User: Which surface does this antibody Fv cover on its target, a fibronectin type-III domain of receptor-type tyrosine-protein phosphatase beta?

Target: VPSSVSGVTVNNSGRNDYLSVSWLLAPGDVDNYEVTLSHDGKVVQSLVIAKSVRECSFSSLTPGRLYTVTITTRSGKYENHSFSQERT

Starting Fv: VH: EVQLVQSGAEVKKPGSSVKVSCKASGGTFSNYAISWVRQAPGQGLEWMGVIIPIYGTTDYAQKFQGRVTITADESTSTAYMELSSLRSEDTAVYYCARGLYKYSKALIDYWGQGTLVTVSS VL: NFMLTQPHSVSESPGKTVTISCTRSSGKIEMLAVQWYQQRPGSAPTTVIYRNDDRPSGVPDRFSGSIDSSSNSASLTISGLKTEDEADYYCQSQSEARPALVFGGGTKLTVL

The two are predicted to dock like this:
């Protein structure tokens, strides 16, 4: 089972339609990260991030919403998760 | 092994609507994203939109916003794409495709066989 | 929005190697995973590469994918070309602005 990422930071950068996400790379063999943005328990967007990358962003978001950011670390058929939240 | 089987070819008049079905078998349906992609004759692939059936949430390409409606019926493991106000430029093969990862709109793994829709007067 | 630009066509002899490029117009190619699809005439697309360089089960190891940050492009390389490789090939990536899947314009590979 791969380790989840640590050091997750979600930041609106003073904007009401934007979120920036960063993390520390998980140790061990990682196939990819996937960053999923949810609102009200439902997936709004997901991005498949290359294994050497530790950041991404989301734009054109609805202002004033509380979003849950989930980072999934995948290795083979195994996965693990980290969570954070931020309001736009 | 997931299989996606689409409804048969259709011939439509300009101004009408078409609804194409996509039935999944051999795997889970409701927590995987279903995308719709079309291909005009001799042209490339064009993404139209996506649904995650368990949530009922959709997103559409800007070009199709207002003309496309994507729905799903979990009880029959079937997704639908309806395109309205058809024009001759909508003549294309329409594909459904299932995402690779649960709850993810990001990647496509399995493709349906395609449905030819011809729009002519 | 962004575009993925591919050559319209490429050709090469059996047994040789061909590389198909896919250049991203804005944003960094290395940030979001690139997929490659093969479409034989009259058939639905099938995935030959996902996540830049991973092969699905059943895809021969003569298919490989790569990323070049300096040219902001992805490449599909097919070595040991066989006549059965003759097909259209599409690259695909994502937009950060919404779940939009963007396809390249496609490349027709001729093997002669």
């Amino acid at each position: 089972v791969p380790s989840s990422v640590s050091g997750v930071t979600v930041n609106n950068s003073g904007r009401n339609d934007y979120l920036s996400v960063s993390w520390l790379l998980a140790p061990g063999d990682v196939d990819n990260y996937e960053v999923t943005l949810s609102h009200d328990g439902k997936v709004v967007q997901s991005l498949v991030i290359a294994k050497s990358v530790r950041e991404c962003s989301f734009s054109s978001l609805t202002p004033g919403r509380l979003y849950t950011v989930t980072i999934t670390t995948r290795s083979g058929k195994y996965e693990n998760h980290s969570f954070s939240q931020e309001r736009t | 092994e997931v299989q996606l089987v689409q409804s048969g070819a259709e011939v439509k008049k300009p101004g009408s609507s078409v609804k194409v079905s996509c039935k999944a078998s051999g795997g889970t349906f409701s927590n995987y994203a279903i995308s719709w992609v079309r291909q005009a004759p001799g042209q490339g692939l064009e993404w139209m939109g996506v649904i995650i059936p368990i949530y009922g949430t959709t997103d559409y390409a800007q070009k199709f916003q207002g003309r496309v409606t994507i729905t799903a019926d979990e009880s029959t493991s079937t997704a639908y794409m309806e395109l309205s106000s058809l024009r001759s430029e909508d003549t294309a093969v329409y594909y459904c495709a299932r995402g690779l990862y649960k709850y993810s709109k990001a990647l496509i793994d399995y493709w349906g066989q395609g449905t030819l829709v011809t729009v002519s007067s | 929005n962004f575009m993925l630009t591919q050559p319209h066509s490429v050709s090469e002899s059996p047994g040789k190697t061909v590389t198909i490029s896919c250049t991203r117009s804005s944003g960094k190619i290395e940030m979001l995973a690139v997929q490659w699809y093969q479409q034989r005439p009259g058939s639905a697309p099938t995935t030959v590469i996902y996540r830049n360089d991973d092969r699905p089960s059943g895809v021969p190891d003569r298919f490989s994918g790569s990323i070049d940050s300096s040219s902001n492009s992805a490449s599909l390389t097919i070595s040991g070309l066989k006549t059965e490789d003759e097909a259209d090939y599409y690259c695909q990536s994502q937009s950060e602005a919404r779940p939009a899947l963007v396809f390249g314009g496609g490349t027709k590979l001729t093997v002669l």

Model: It mainly covers the target strand from K42 to I49, plus nearby N32, E34, V53, E55, S57 and R74. Every structure and binding verdict here comes from computation rather than measurement. HC and LC mark the binder's heavy and light chains, unprefixed residues are the target's, and numbering is sequential along each chain.

User: The first candidate has HC Y55->D, HC K105->I and HC A106->G. The tyrosine touches target K42 and V43, the lysine hydrogen-bonds to V44 and S46, and the alanine lies against S46, L47 and V48. Does binding improve?

Model: No, predicted binding declines sharply. No reliable pose emerges, so contacts cannot explain why. The start remains the incumbent, the design each candidate builds on.

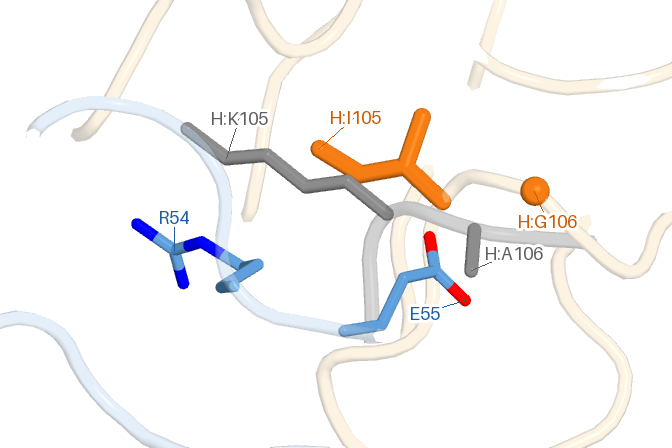
HC K105->I and HC A106->G near target R54 and E55, with the old binder overlaid on the new pose (old side chains gray, new orange, target blue). Dashes in these pictures mark polar contacts in a single prediction; the discussion ignores those that don't recur across predictions.

User: Are HC K105->L, LC M31->K and LC A100->Y favourable? HC K105 bonds to target V44 and S46, LC M31 touches V53 and E55, and LC A100 has no steady contact.

Model: Favourable, by prediction, and this becomes the incumbent. HC L105 keeps the S46 backbone bond and meets V43 and Q45. LC K31 gains a salt bridge to E55 and a backbone bond to A50, while LC Y100 finds no lasting partner. Charge pairing and nonpolar packing may both help.

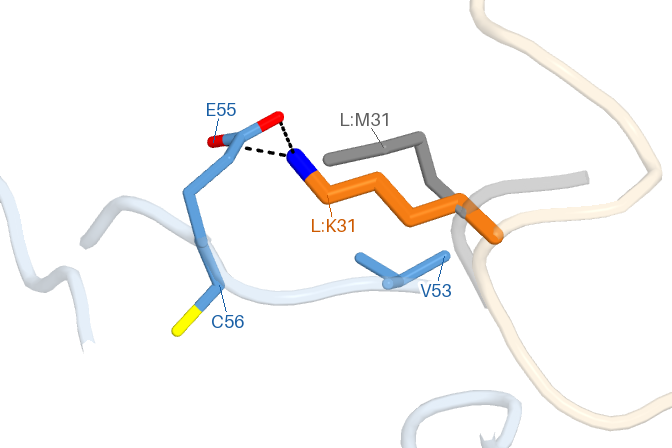
LC M31->K beside target V53, E55 and C56.

User: Do HC A106->G, LC K31->M and LC E96->I raise, lower or preserve binding? The alanine touches target S46 through V48, the lysine pairs with E55, and the glutamate contacts Q45, L47 and S57.

Model: They lower predicted binding. The pose shifts, taking LC M31 to V43 and S46 and LC I96 to N32 and R74, while HC G106 only grazes V48. Losing several anchors probably unsettles the arrangement.

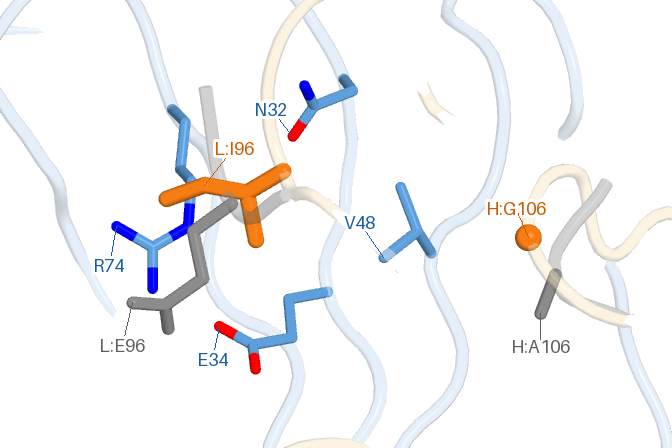
LC E96->I and HC A106->G near target N32, E34, V48 and R74, old binder overlaid on the new pose.

User: Does binding improve with LC K31->A, LC A33->L and LC E96->R? The old residues bond to target E55, V48 and S57, respectively.

Model: No, it is predicted to fall steeply. Without a trustworthy pose, the cause stays open.

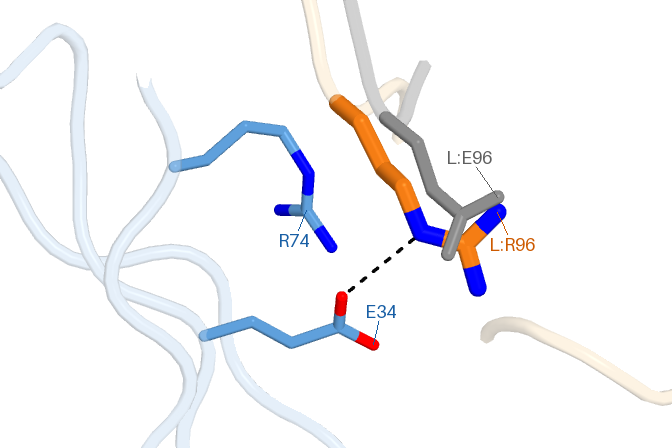
LC E96->R near target E34 and R74, old binder overlaid on the new pose.

User: LC E96 contacts target Q45, L47 and S57, and LC A97 brushes Q45, S59 and S60. Are LC E96->D and LC A97->G favourable?

Model: Unfavourable, as modelled. LC D96 leaves L47 but gains F58 contact and bonds to S59, so contacts offer no clear explanation. Glycine may loosen the loop.

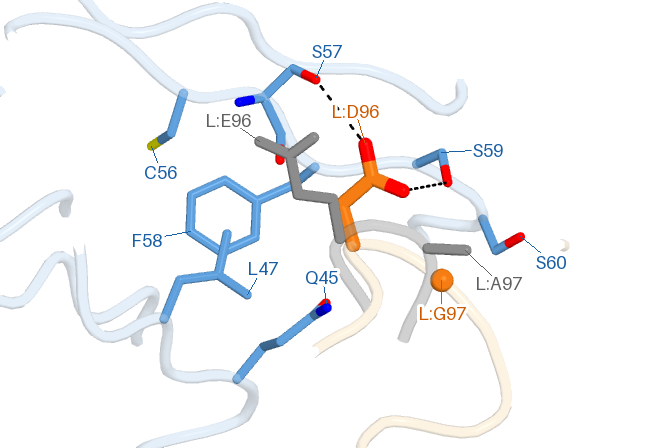
LC E96->D and LC A97->G beside target Q45, L47 and S57 through S60.

User: What do HC Y55->Q, HC L107->I and LC A33->W do to binding? The tyrosine rests on target K42 and V43, the other two on V48.

Model: They lower it greatly in the prediction, leaving no dependable pose. Tryptophan might be too bulky, but its effect is not isolated.

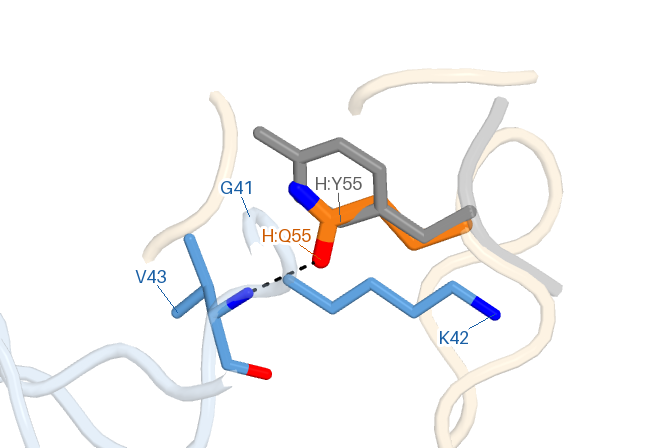
HC Y55->Q beside target G41, K42 and V43.

User: Does pairing HC Y55->D with LC A33->M improve on the incumbent? The tyrosine touches target K42 and V43, the alanine only V48.

Model: Yes, predicted binding improves, and both carry forward. HC D55 touches only K42. LC M33 keeps the backbone bond to V48 and spreads across N32, I49 and A50 too. Flexible methionine plausibly fills spare room, though aspartate may also suit the positive K42.

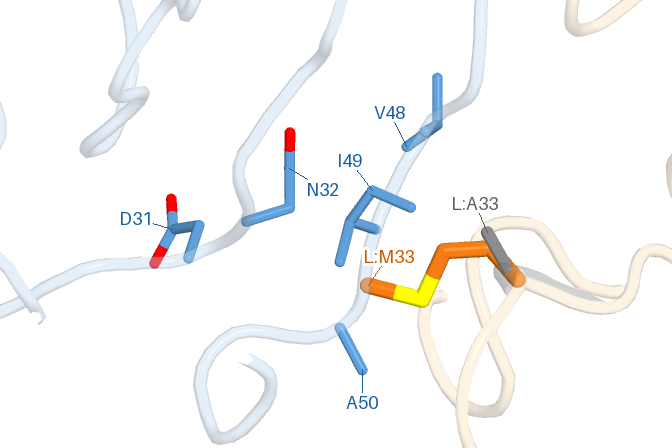
LC A33->M among target N32, V48, I49 and A50.

User: LC E30 hardly reaches target A50 and V53. Is LC E30->L favourable?

Model: It looks neutral in the prediction, so the incumbent stays. Leucine is equally peripheral, which probably explains the tolerance, although some contacts elsewhere lapse.

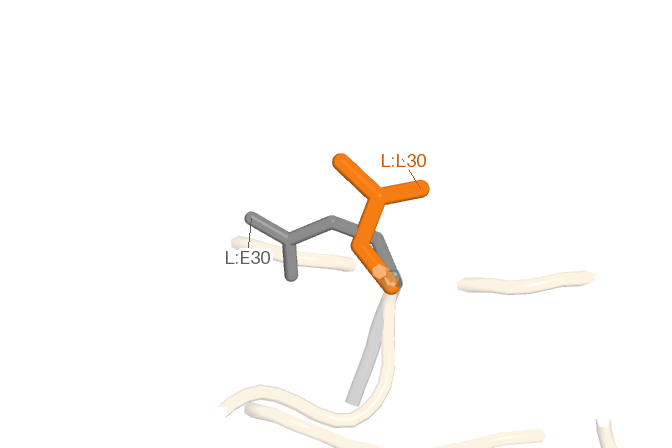
LC E30->L, with no target residue close enough to draw.

User: How do HC A106->G, LC K31->G and LC E96->D affect binding? The alanine touches target L47 and V48, the lysine A50, V53, E55 and C56, and the glutamate Q45, L47 and S57.

Model: They lower computed binding substantially. In an altered pose, both glycines scarcely meet the target, and LC D96 pairs with R74 but sits near the like-charged E34. Removing two side chains likely undermines the original fit.

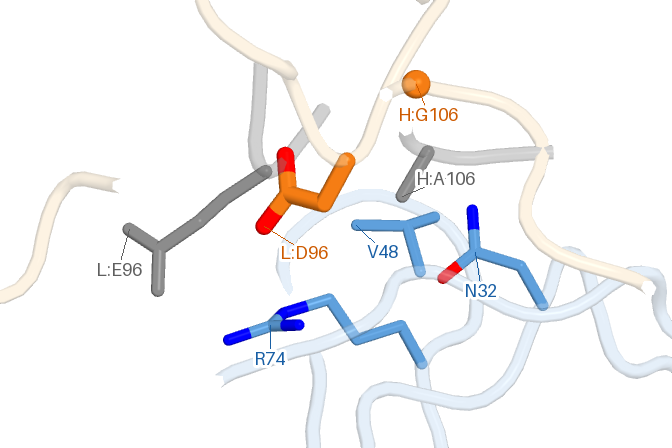
LC E96->D and HC A106->G near target N32, V48 and R74, old binder overlaid on the new pose.

User: Is binding better with HC L105->F, LC K31->M and LC M33->A? The leucine contacts target V43 and S46, the lysine pairs with E55, and the methionine covers N32 and V48 through A50.

Model: No, it is predicted to be far worse. HC F105 holds no steady contact, LC M31 cannot form the salt bridge, and LC A33 reaches only V48. Any of these losses could contribute.

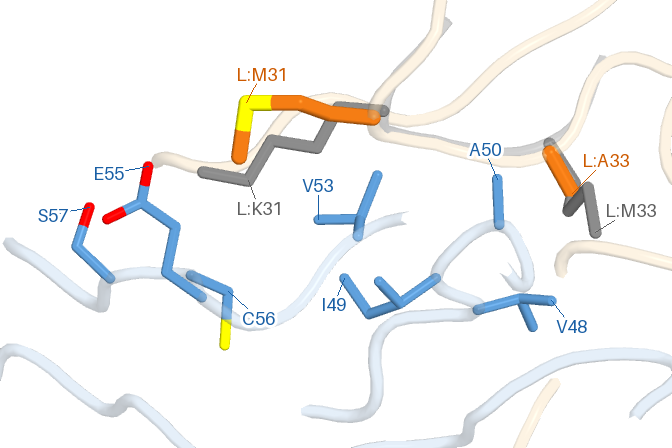
LC K31->M and LC M33->A beside target V48, A50, V53 and E55.

User: HC T57 just skims target K42 and V43. Is HC T57->E favourable or unfavourable?

Model: Neither; it is predicted to be neutral and is not kept. Glutamate forms a salt bridge with K42, perhaps offset by the cost of shedding water.

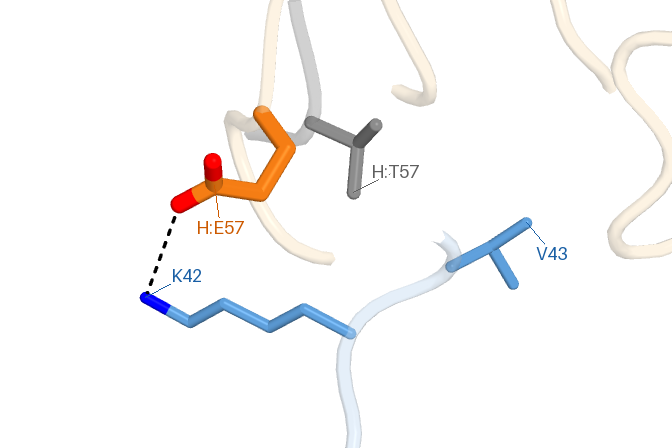
HC T57->E beside target K42 and V43.

User: LC K31 pairs with target E55, and LC E96 bonds to Q45 and S57. Do LC K31->M and LC E96->I raise, lower or preserve binding?

Model: They lower modelled binding markedly. Both replacements still lie against the target, but the E55 salt bridge and S57 hydrogen bond vanish. Packing alone seems a poor substitute.

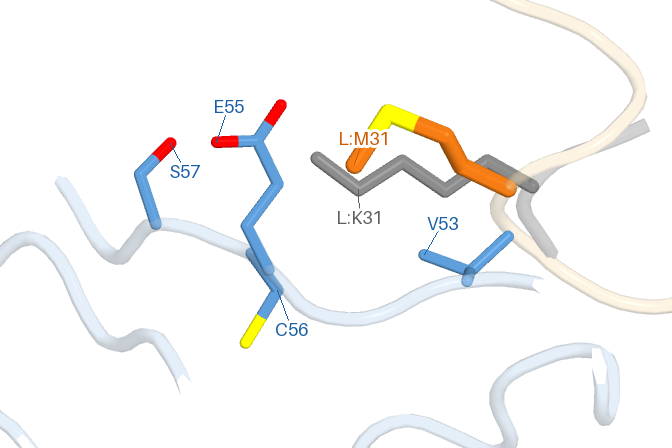
LC K31->M beside target V53, E55, C56 and S57.

User: Does LC E96->T improve binding? The glutamate touches target L47 and bonds to Q45 and S57.

Model: Yes, predicted binding improves, making this the incumbent. Threonine keeps the Q45 backbone bond and L47 contact, loses the S57 bond and meets F58. Its compact shape may fit better here. The S57 bond thus looks dispensable, suggesting that the previous candidate suffers from the missing salt bridge or isoleucine's bulk.

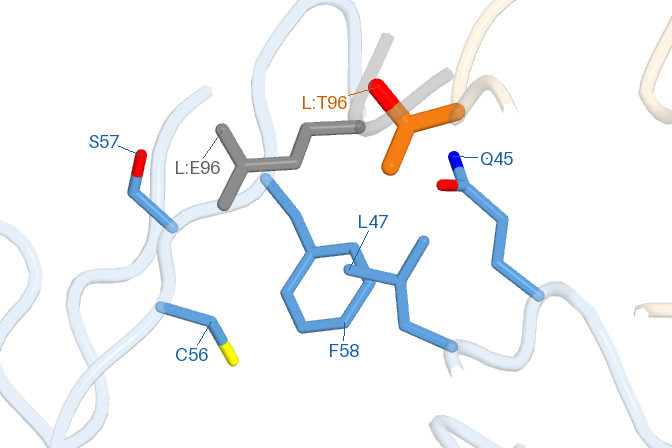
LC E96->T beside target Q45, L47, S57 and F58.

User: Are the reversions HC D55->Y and LC M33->A favourable? The aspartate touches target K42, and the methionine N32 and V48 through A50.

Model: Strongly unfavourable, by prediction. HC Y55 regains V43, but LC A33 retains only V48, and LC T96 loses Q45 and L47. Lost methionine packing is a plausible cause, though the two mutations are not separated.

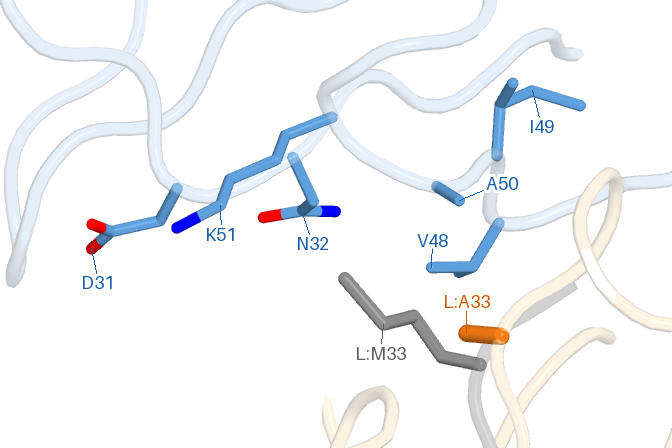
LC M33->A among target N32, V48, I49 and A50.

User: What happens to binding with LC K31->M, LC M33->A and LC T96->Q? The lysine pairs with target E55, the methionine covers N32 and V48 through A50, and the threonine contacts Q45, L47 and F58.

Model: It is expected to drop sharply. No credible pose remains, so blaming lost charge pairing and packing is only an inference.

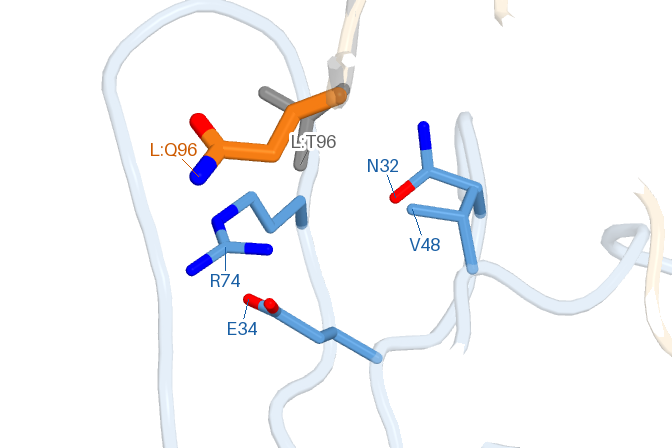
LC T96->Q near target N32, E34, V48 and R74, old binder overlaid on the new pose.

User: Which design ranks highest overall?

Model: The incumbent, predicted to bind far better than the start, with a confidently modelled interface. It carries HC Y55->D, HC K105->L, LC M31->K, LC A33->M, LC E96->T and LC A100->Y.

Final Fv: VH: EVQLVQSGAEVKKPGSSVKVSCKASGGTFSNYAISWVRQAPGQGLEWMGVIIPIDGTTDYAQKFQGRVTITADESTSTAYMELSSLRSEDTAVYYCARGLYKYSLALIDYWGQGTLVTVSS VL: NFMLTQPHSVSESPGKTVTISCTRSSGKIEKLMVQWYQQRPGSAPTTVIYRNDDRPSGVPDRFSGSIDSSSNSASLTISGLKTEDEADYYCQSQSTARPYLVFGGGTKLTVL

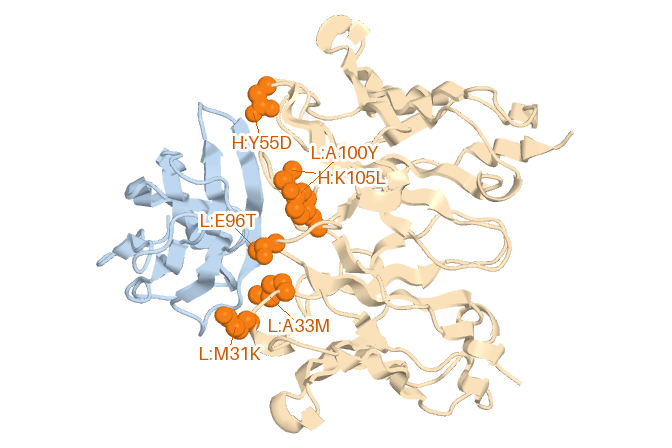
The final complex, target pale blue and binder pale orange, with side chains that differ from the start as orange spheres.

User: What does this target want from a binder?

Model: The predictions favour hydrogen bonds from the binder's backbone to target Q45, S46, V48 and A50, surrounded by close packing. HC I52, HC Y101, HC L107 and LC L32 help cover nonpolar V43, L47 and V48, while HC S104 bonds to E34.

They also favour a positive side chain at LC 31 facing target E55, a flexible nonpolar one at LC 33, compact threonine at LC 96 against L47 and F58, and leucine at HC 105 against V43. Aspartate at HC 55 is compatible with neighbouring K42. Only threonine's benefit is isolated; the others come from combinations.

Combinations that remove LC K31 or LC M33, or put glycine at HC 106, consistently lower predicted binding and look best avoided. An extra salt bridge from HC 57 or a nonpolar residue at LC 30 brings no predicted gain.